# CDR and Interface Substitutions in a Nanobody Against a Bacterial Metal-Transporting ATPase

The target is the cadmium, zinc and cobalt-transporting ATPase from Campylobacter, in a stretch that may be one domain of the protein.

Target sequence: MCKKFTLKNLECANCASKMEEQISKINGVQSVSINFITTKMKLNYDENMEDEILNRCQSIISKIEPNTIMEIL

Starting nanobody, numbered sequentially from its first residue: QVQLQESGGGLVQPGGSLRLSCAASGSIYSNDIVGWYRQAPGKQREPVAISVTPDDPRYAEPVKGRFTISRDNAQNKVYLQMNSLKPEDTAVYYCWLFIVRRARASWGQGTQVTVSS

Modelled complex:
């Protein structure tokens, strides 16, 4: 499964790098890319684990930059 | 779209307690993320408590040990128990829900909490 998201209120480039690194380690995530300039995230993942993966993505984002919220394109 | 409505705010003396409630117009599932944020005048909105799952609550450092987030998914409600309140807890408190299946957040309209002598 490949989905694209906007990261609303993403304001810190170092935070974006930390998010990308931690999200890449989620079980079932095949690849992730976060573009700080466009505020977009591309996520390739196992669709059978979608709810757990999306919960963990937002959990990681909130821990690093609490006002940043992912929203599907 | 799920709508959120807070209640239970008000004026309380330092050391007092309040219980905030948040009613959701739709279902809250166990893998949805719920939380409370607050915004004091002239400040950026900040997290207070975020429950990643019912068994994984997380708190901002200033409120640890004093505030407790909980939820009742059968009634579509989220709660914030606030004990040992301090003047610096004065803010508008917002309920927040991240709907995992839609990858979208909903926010309540806010409830004022004022802690003053």
């Amino acid at each position: 499964m490949c989905k694209k998201f906007t990261l609303k209120n993403l304001e810190c480039a170092n935070c974006a790098s930390k998010m990308e690194e931690q999200i890449s380690k989620i079980n079932g995530v095949q690849s992730v890319s976060i573009n700080f300039i466009t505020t977009k995230m591309k996520l390739n993942y196992d669709e059978n684990m979608e709810d757990e993966i999306l919960n963990r993505c937002q959990s990681i984002i909130s821990k690093i930059e609490p006002n940043t919220i992912m929203e599907i394109l | 779209q799920v709508q959120l409505q807070e209640s239970g705010g008000g004026l309380v003396q330092p050391g007092g307690s309040l219980r905030l409630s948040c009613a959701a117009s739709g279902s809250i599932y166990s893998n949805d993320i719920v939380g409370w944020y607050r915004q004091a005048p002239g400040k950026q909105r900040e997290p207070v408590a975020i429950s990643v799952t019912p068994d994984d609550p997380r708190y901002a450092e200033p409120v640890k040990g004093r505030f407790t987030i909980s939820r009742d998914n059968a009634q579509n409600k989220v709660y914030l128990q606030m004990n040992s309140l301090k003047p610096e807890d004065t803010a508008v408190y917002y309920c927040w829900l991240f709907i995992v299946r839609r990858a979208r957040a909903s926010w309540g309209q806010g409830t004022q909490v004022t802690v003053s002598s």

The structures and effects described here were computed by a prediction model, not measured, and real binding may differ.

Trial 1. Summary for D55G + V100A, made on the starting design: a large predicted setback, so the baseline did not change. In the baseline, V100 in CDR3 lay against the target's D51, L54 and N55, while D55 in CDR2 had no steady contact. The model could not place the variant with confidence, so its new contacts are unknown. Alanine's smaller side chain would probably cover less of L54, but the two substitutions were not separated.

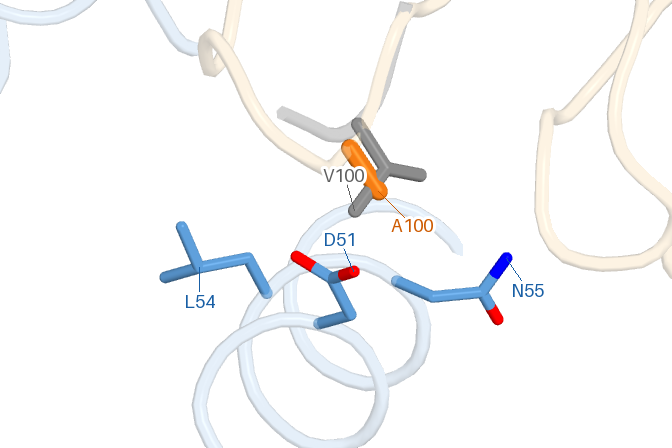
Close-up of V100A near target residues D51, L54 and N55, with the old side chain in gray, the new one in orange and the target in blue. Throughout, dashed lines are the polar contacts of just the one model drawn; the text goes by what most predictions agree on, which may be fewer bonds.

Trial 2. For this binder, V52F was predicted to help binding, and it became the new baseline. V52 in CDR2 had rested against the target's S59, with a backbone hydrogen bond to N55. F52 kept both and reached S62 and K63 as well. Nearby, the binder's D56 formed a salt bridge with K63, while R104 lost its contact with E71. The likely reason is the larger nonpolar surface of phenylalanine, which covers more of the target's helix.

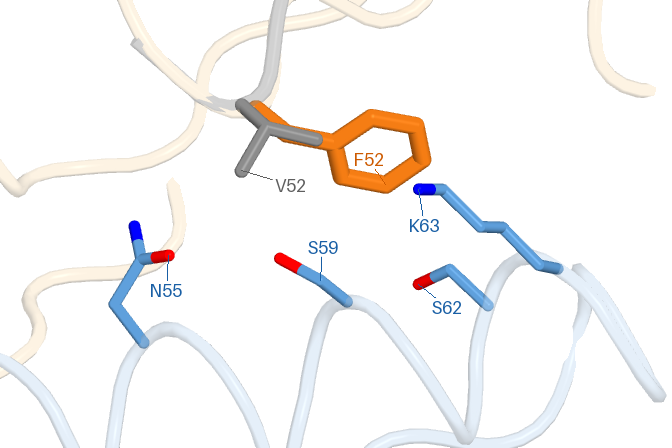
Close-up of V52F beside target residues N55, S59, S62 and K63.

Trial 3. In the presence of I33L + F98N + R104T, binding to the target appeared greatly diminished in the prediction, and the baseline stayed as it was. I33 in CDR1 had touched the target's N55 and Q58, F98 in CDR3 had covered Q58, I69 and M70, and R104 had made only slight contact with M70 and E71. No reliable placement emerged for the variant. Asparagine is a poor match for the nonpolar I69 and M70, which may have contributed, though the three substitutions cannot be told apart.

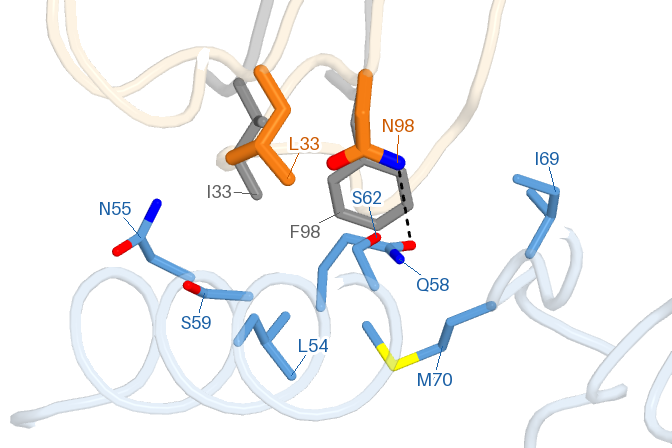
Close-up of I33L and F98N, with target residues including N55, Q58, I69 and M70.

Trial 4. What F52Y + D56V + R102K produced, where the target is concerned, was weaker predicted binding, and the baseline was kept. Y52 still lay against the target's S59, S62 and K63 but lost the backbone hydrogen bond to N55. V56 could not keep the salt bridge that D56 had made with K63. The neighboring D55 of the binder now paired with the target's R56 and K63, and I33 lost its contact with N55. K102 grazed I72 much as R102 had. Valine carries no charge to pair with K63, a plausible part of the loss.

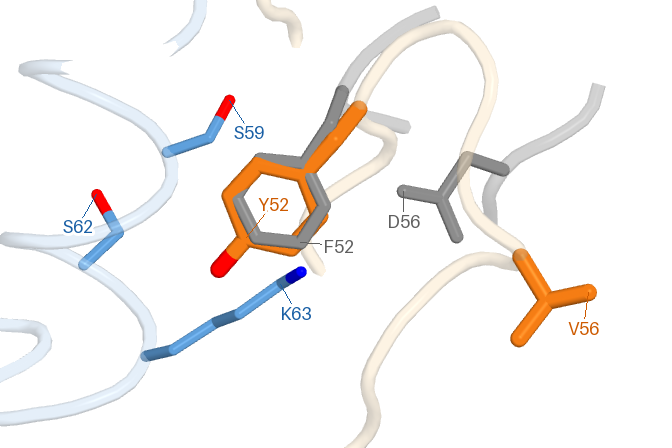
Close-up of F52Y and D56V near target residues S59, S62 and K63.

Trial 5. Put simply, F52W + R104H + A105F was predicted to make this binder stick to the target far less tightly, so the baseline stood. F52 had covered the target's S59, S62 and K63, A105 in CDR3 had sat against I69, and R104 had touched M70 and E71 only lightly. The variant's pose was too uncertain to show what replaced these contacts. Tryptophan at 52 and phenylalanine at 105 are both bulkier than what they replaced and may not have fitted, but neither was tested alone.

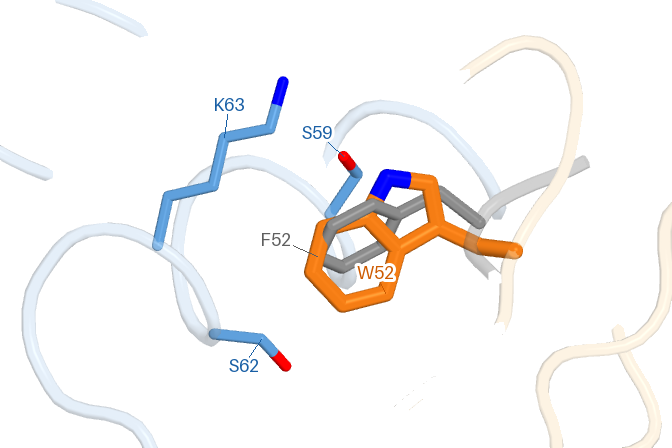
Close-up of F52W near target residues S59, S62 and K63.

Trial 6. Summary for F98W + I99V + A105S: a predicted improvement, adopted as the new baseline. W98 gave up F98's contact with the target's I69 but kept Q58 and M70, added L54, and formed a side-chain hydrogen bond to the backbone of M70. S105 exchanged A105's contact with I69 for hydrogen bonds to E71, through both its backbone and its side chain. The binder's R101 also formed a salt bridge with D51. Position 99 had no steady target contact before or after. Tryptophan pairs a broad aromatic surface with the ability to hydrogen bond, which probably suited this site, although the gain belongs to the combination.

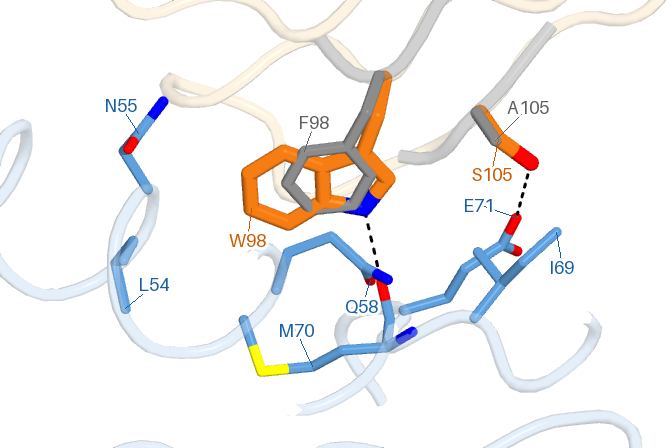
Close-up of F98W and A105S among target residues L54, N55, Q58, I69, M70 and E71.

Trial 7. For this binder, P57L + R102T was predicted to help binding, and the pair was carried into the new baseline. Position 57 in CDR2 had no steady contact with the target either way, and position 102 in CDR3 only skimmed I72 both before and after. The salt bridge between the binder's R101 and the target's D51 disappeared. These contacts do not explain the gain, and neither substitution was tried by itself.

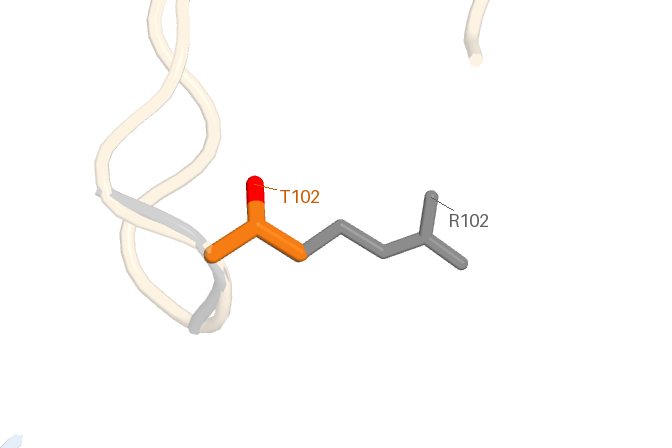
Close-up of R102T, with no target residue near enough to be drawn.

Trial 8. In the presence of N31I, binding to the target appeared unaffected in the prediction, and the baseline was retained. N31 in CDR1 had touched the target's N55 and held a backbone hydrogen bond to it. I31 kept both and added contact with D51, while V100 lost its contact with L54. Because the hydrogen bond comes from the binder's backbone, it probably depends little on which side chain is present.

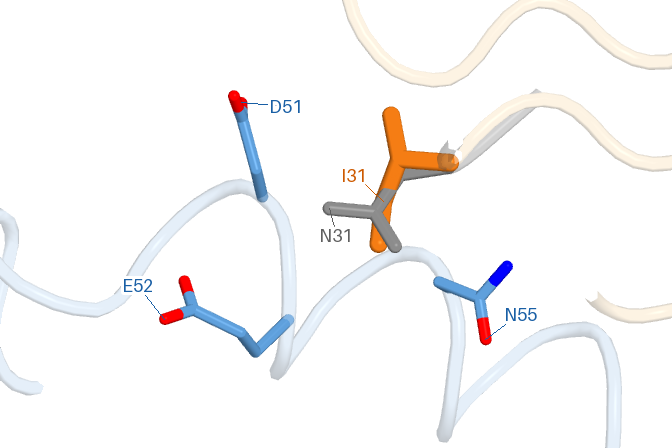
Close-up of N31I near target residues D51, E52 and N55.

Trial 9. What F52K + R101T + S105P produced, where the target is concerned, was much weaker predicted binding, and the baseline remained in place. F52 had lain over the target's S59, S62 and K63, S105 had hydrogen bonded to E71 through its side chain, and R101 had lightly touched D51. The model did not settle on a dependable pose. Lysine at 52 would put a positive charge near the target's own K63, a likely source of repulsion, but the other two substitutions may share the blame.

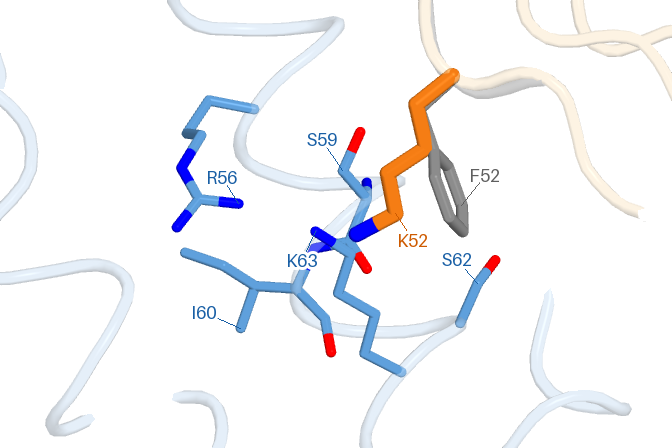
Close-up of F52K, laid onto the earlier design's pose, near target residues R56, S59, I60, S62 and K63.

Trial 10. Put simply, R58D + W98L was predicted to make this binder stick to the target far less tightly, and the baseline was unchanged. R58 in CDR2 had lain along the target's K63 and hydrogen bonded to its backbone, whereas D58 only grazed that residue. L98 kept Q58 but lost L54, M70 and the hydrogen bond to M70's backbone. R45 in the framework also lost its backbone hydrogen bond to N67. New contacts from I33 to N55 and W96 to Q58, and a salt bridge from R101 to D51, did not make up the difference. Leucine is smaller than tryptophan and its side chain cannot hydrogen bond, which probably mattered.

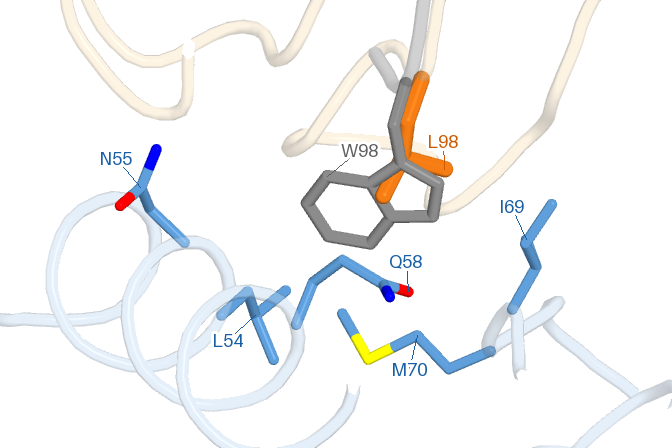
Close-up of W98L near target residues L54, N55, Q58, I69 and M70.

Trial 11. Summary for W98T + T102K: a large predicted setback, with the baseline kept. T98 had no steady contact with the target, so everything W98 had made with L54, Q58 and M70 was gone. S105 also lost its hydrogen bond to E71. I33 gained contact with N55 and A103 with I72, while K102 brushed I72 just as T102 had. Threonine is probably too small to replace tryptophan's aromatic surface here.

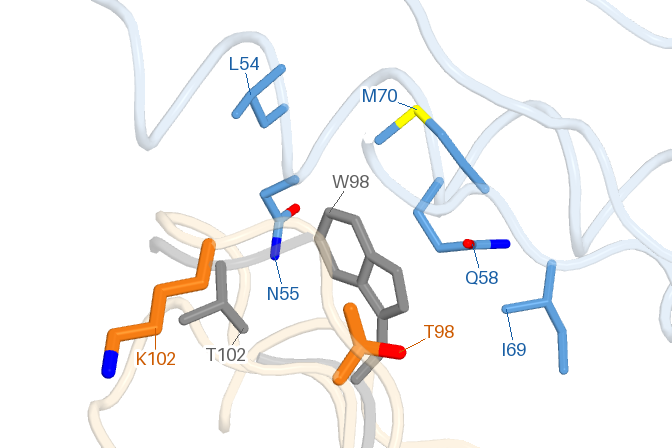
Close-up of W98T and T102K, with target residues L54, N55, Q58, I69 and M70.

Trial 12. For this binder, T53L was predicted to be binding-neutral, and the baseline was not replaced. T53 in CDR2 had only glancing contact with the target's N55. L53 sat firmly against it, but V100 lost its own contact with the same residue. One nonpolar contact with N55 thus seems to have been traded for another.

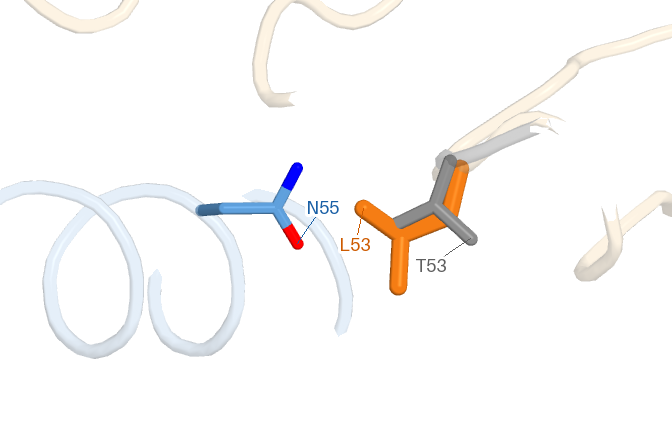
Close-up of T53L beside target residue N55.

Trial 13. In the presence of N31Q + F52Y, binding to the target appeared diminished in the prediction, and the baseline held. Q31 kept the backbone hydrogen bond to the target's N55 but shifted its side-chain contact to D51. Y52 kept every contact F52 had made, with N55, S59, S62 and K63. The contacts therefore explain little. The polar hydroxyl of tyrosine may be less welcome than phenylalanine's plain ring, but N31Q could also be responsible.

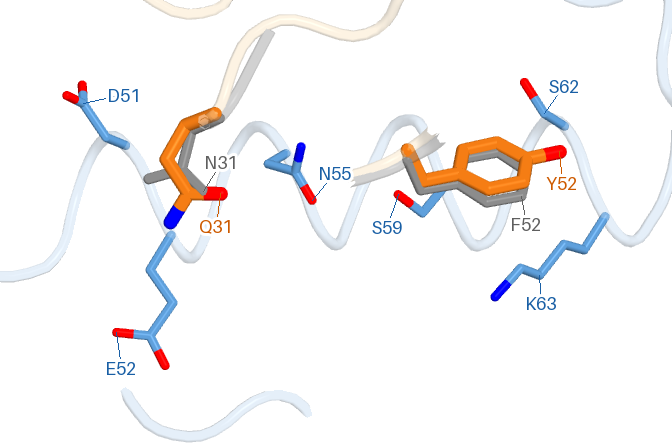
Close-up of N31Q and F52Y near target residues D51, E52, N55, S59, S62 and K63.

Trial 14. What N31Y + F52P + T102S produced, where the target is concerned, was essentially unaltered predicted binding, and the baseline was kept. Y31 touched the target's D51, E52 and N55. P52 retained S59 and the backbone hydrogen bond to N55 but lost S62 and K63. The salt bridge from D56 to K63 also vanished, and R58 moved off K63 to hydrogen bond with S59. R101 paired with D51, and S102 still only skimmed I72. The new polar and charged contacts may have offset the lost ones.

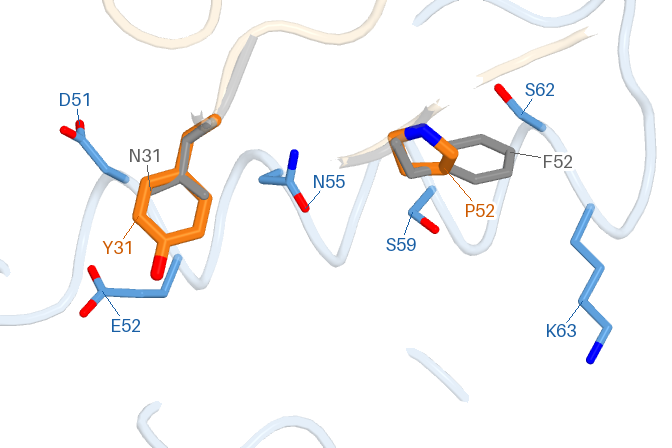
Close-up of N31Y and F52P among target residues D51, E52, N55, S59, S62 and K63.

Trial 15. Put simply, N31Y was predicted to make this binder stick to the target just as before, so the baseline carried on. Y31 held the backbone hydrogen bond to the target's N55 and spread its contact to D51 and E52, and R101 formed a salt bridge with D51. The added contact appears to bring little, perhaps because an aromatic ring gains little from acidic neighbors.

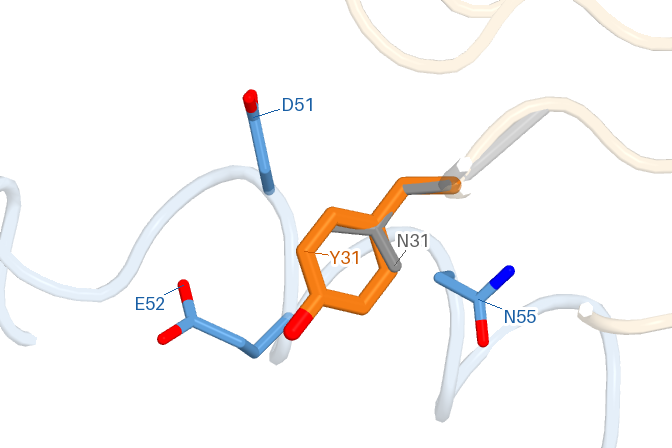
Close-up of N31Y near target residues D51, E52 and N55.

Trial 16. Summary for N31G + R104L: a neutral change by prediction, and the baseline stayed. G31 lost the side-chain contact with the target's N55 but kept the backbone hydrogen bond. L104 rested against E71 and I72, which R104 had touched only slightly. W96 also reached Q58, and R101 paired with D51. Leucine's nonpolar side chain suits I72, which may have balanced the loss at 31.

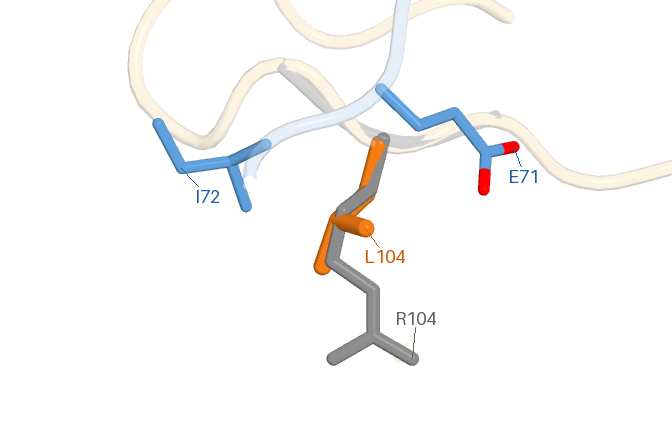
Close-up of R104L near target residues E71 and I72.

Trial 17. For this binder, N31D + W98F + R104H was predicted to hinder binding, and the baseline was left as it was. D31 kept the backbone hydrogen bond to N55 but brought a negative charge close to the target's D51. F98 held Q58 and M70 yet lost L54 and the hydrogen bond to M70's backbone. H104 touched I72, S105 lost its hydrogen bond to E71, and I33 and W96 gained N55 and Q58. Repulsion between D31 and D51 is a likely factor, though not one that can be isolated.

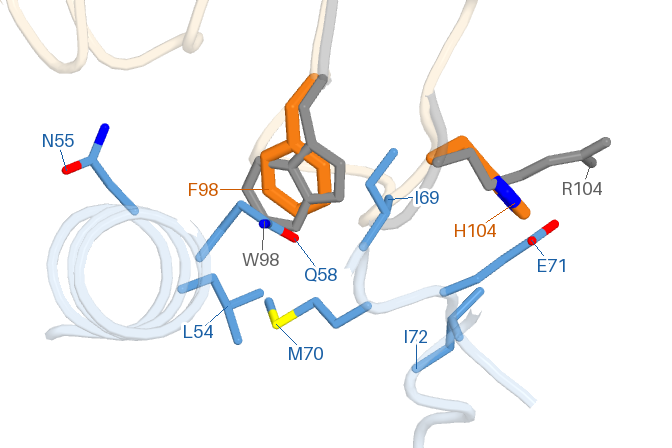
Close-up of W98F and R104H among target residues L54, N55, Q58, I69, M70, E71 and I72.

The overall best was the baseline set in Trial 7, combining V52F, P57L, F98W, I99V, R102T and A105S. It was predicted to bind far better than the starting design.

Final design: QVQLQESGGGLVQPGGSLRLSCAASGSIYSNDIVGWYRQAPGKQREPVAISFTPDDLRYAEPVKGRFTISRDNAQNKVYLQMNSLKPEDTAVYYCWLWVVRTARSSWGQGTQVTVSS

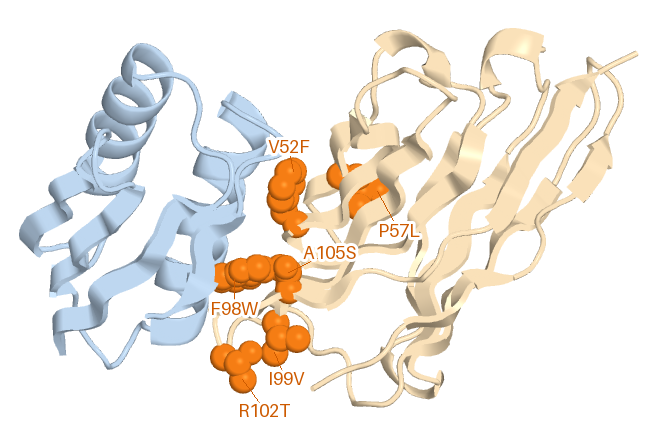
The whole final complex, with the target in pale blue, the binder in pale orange and the side chains that differ from the start as orange spheres.

What this target wants from a binder, as far as the predictions show, is a large aromatic side chain at 98, set against L54, Q58 and M70. Tryptophan, which can also hydrogen bond to M70's backbone, was favored. Variants with asparagine, leucine, threonine or a return to phenylalanine there all fared worse, though always alongside other substitutions.

At 52, phenylalanine over S59, S62 and K63 was the only substitution shown to help by itself. Tyrosine, tryptophan and lysine appeared only in weaker combinations, yet proline was tolerated in one, so the preference is not absolute. Near K63, the predictions favor an acidic residue at 56 and caution against added positive charge. Serine at 105 suits E71, and V100 and R58 are best left alone, although none of these three was isolated.

Position 31 is forgiving, since its backbone supplies the hydrogen bond to N55. Isoleucine and tyrosine were neutral there, but an acidic residue beside D51 is best avoided. Leucine was also neutral at 53, and at 104 in combination with N31G. The R101 salt bridge with D51 came and went without tracking the outcome, so it is a poor guide. The framework contacts of Y37 and P47 with P66, and of W107 with I69, were never varied, and their importance remains open.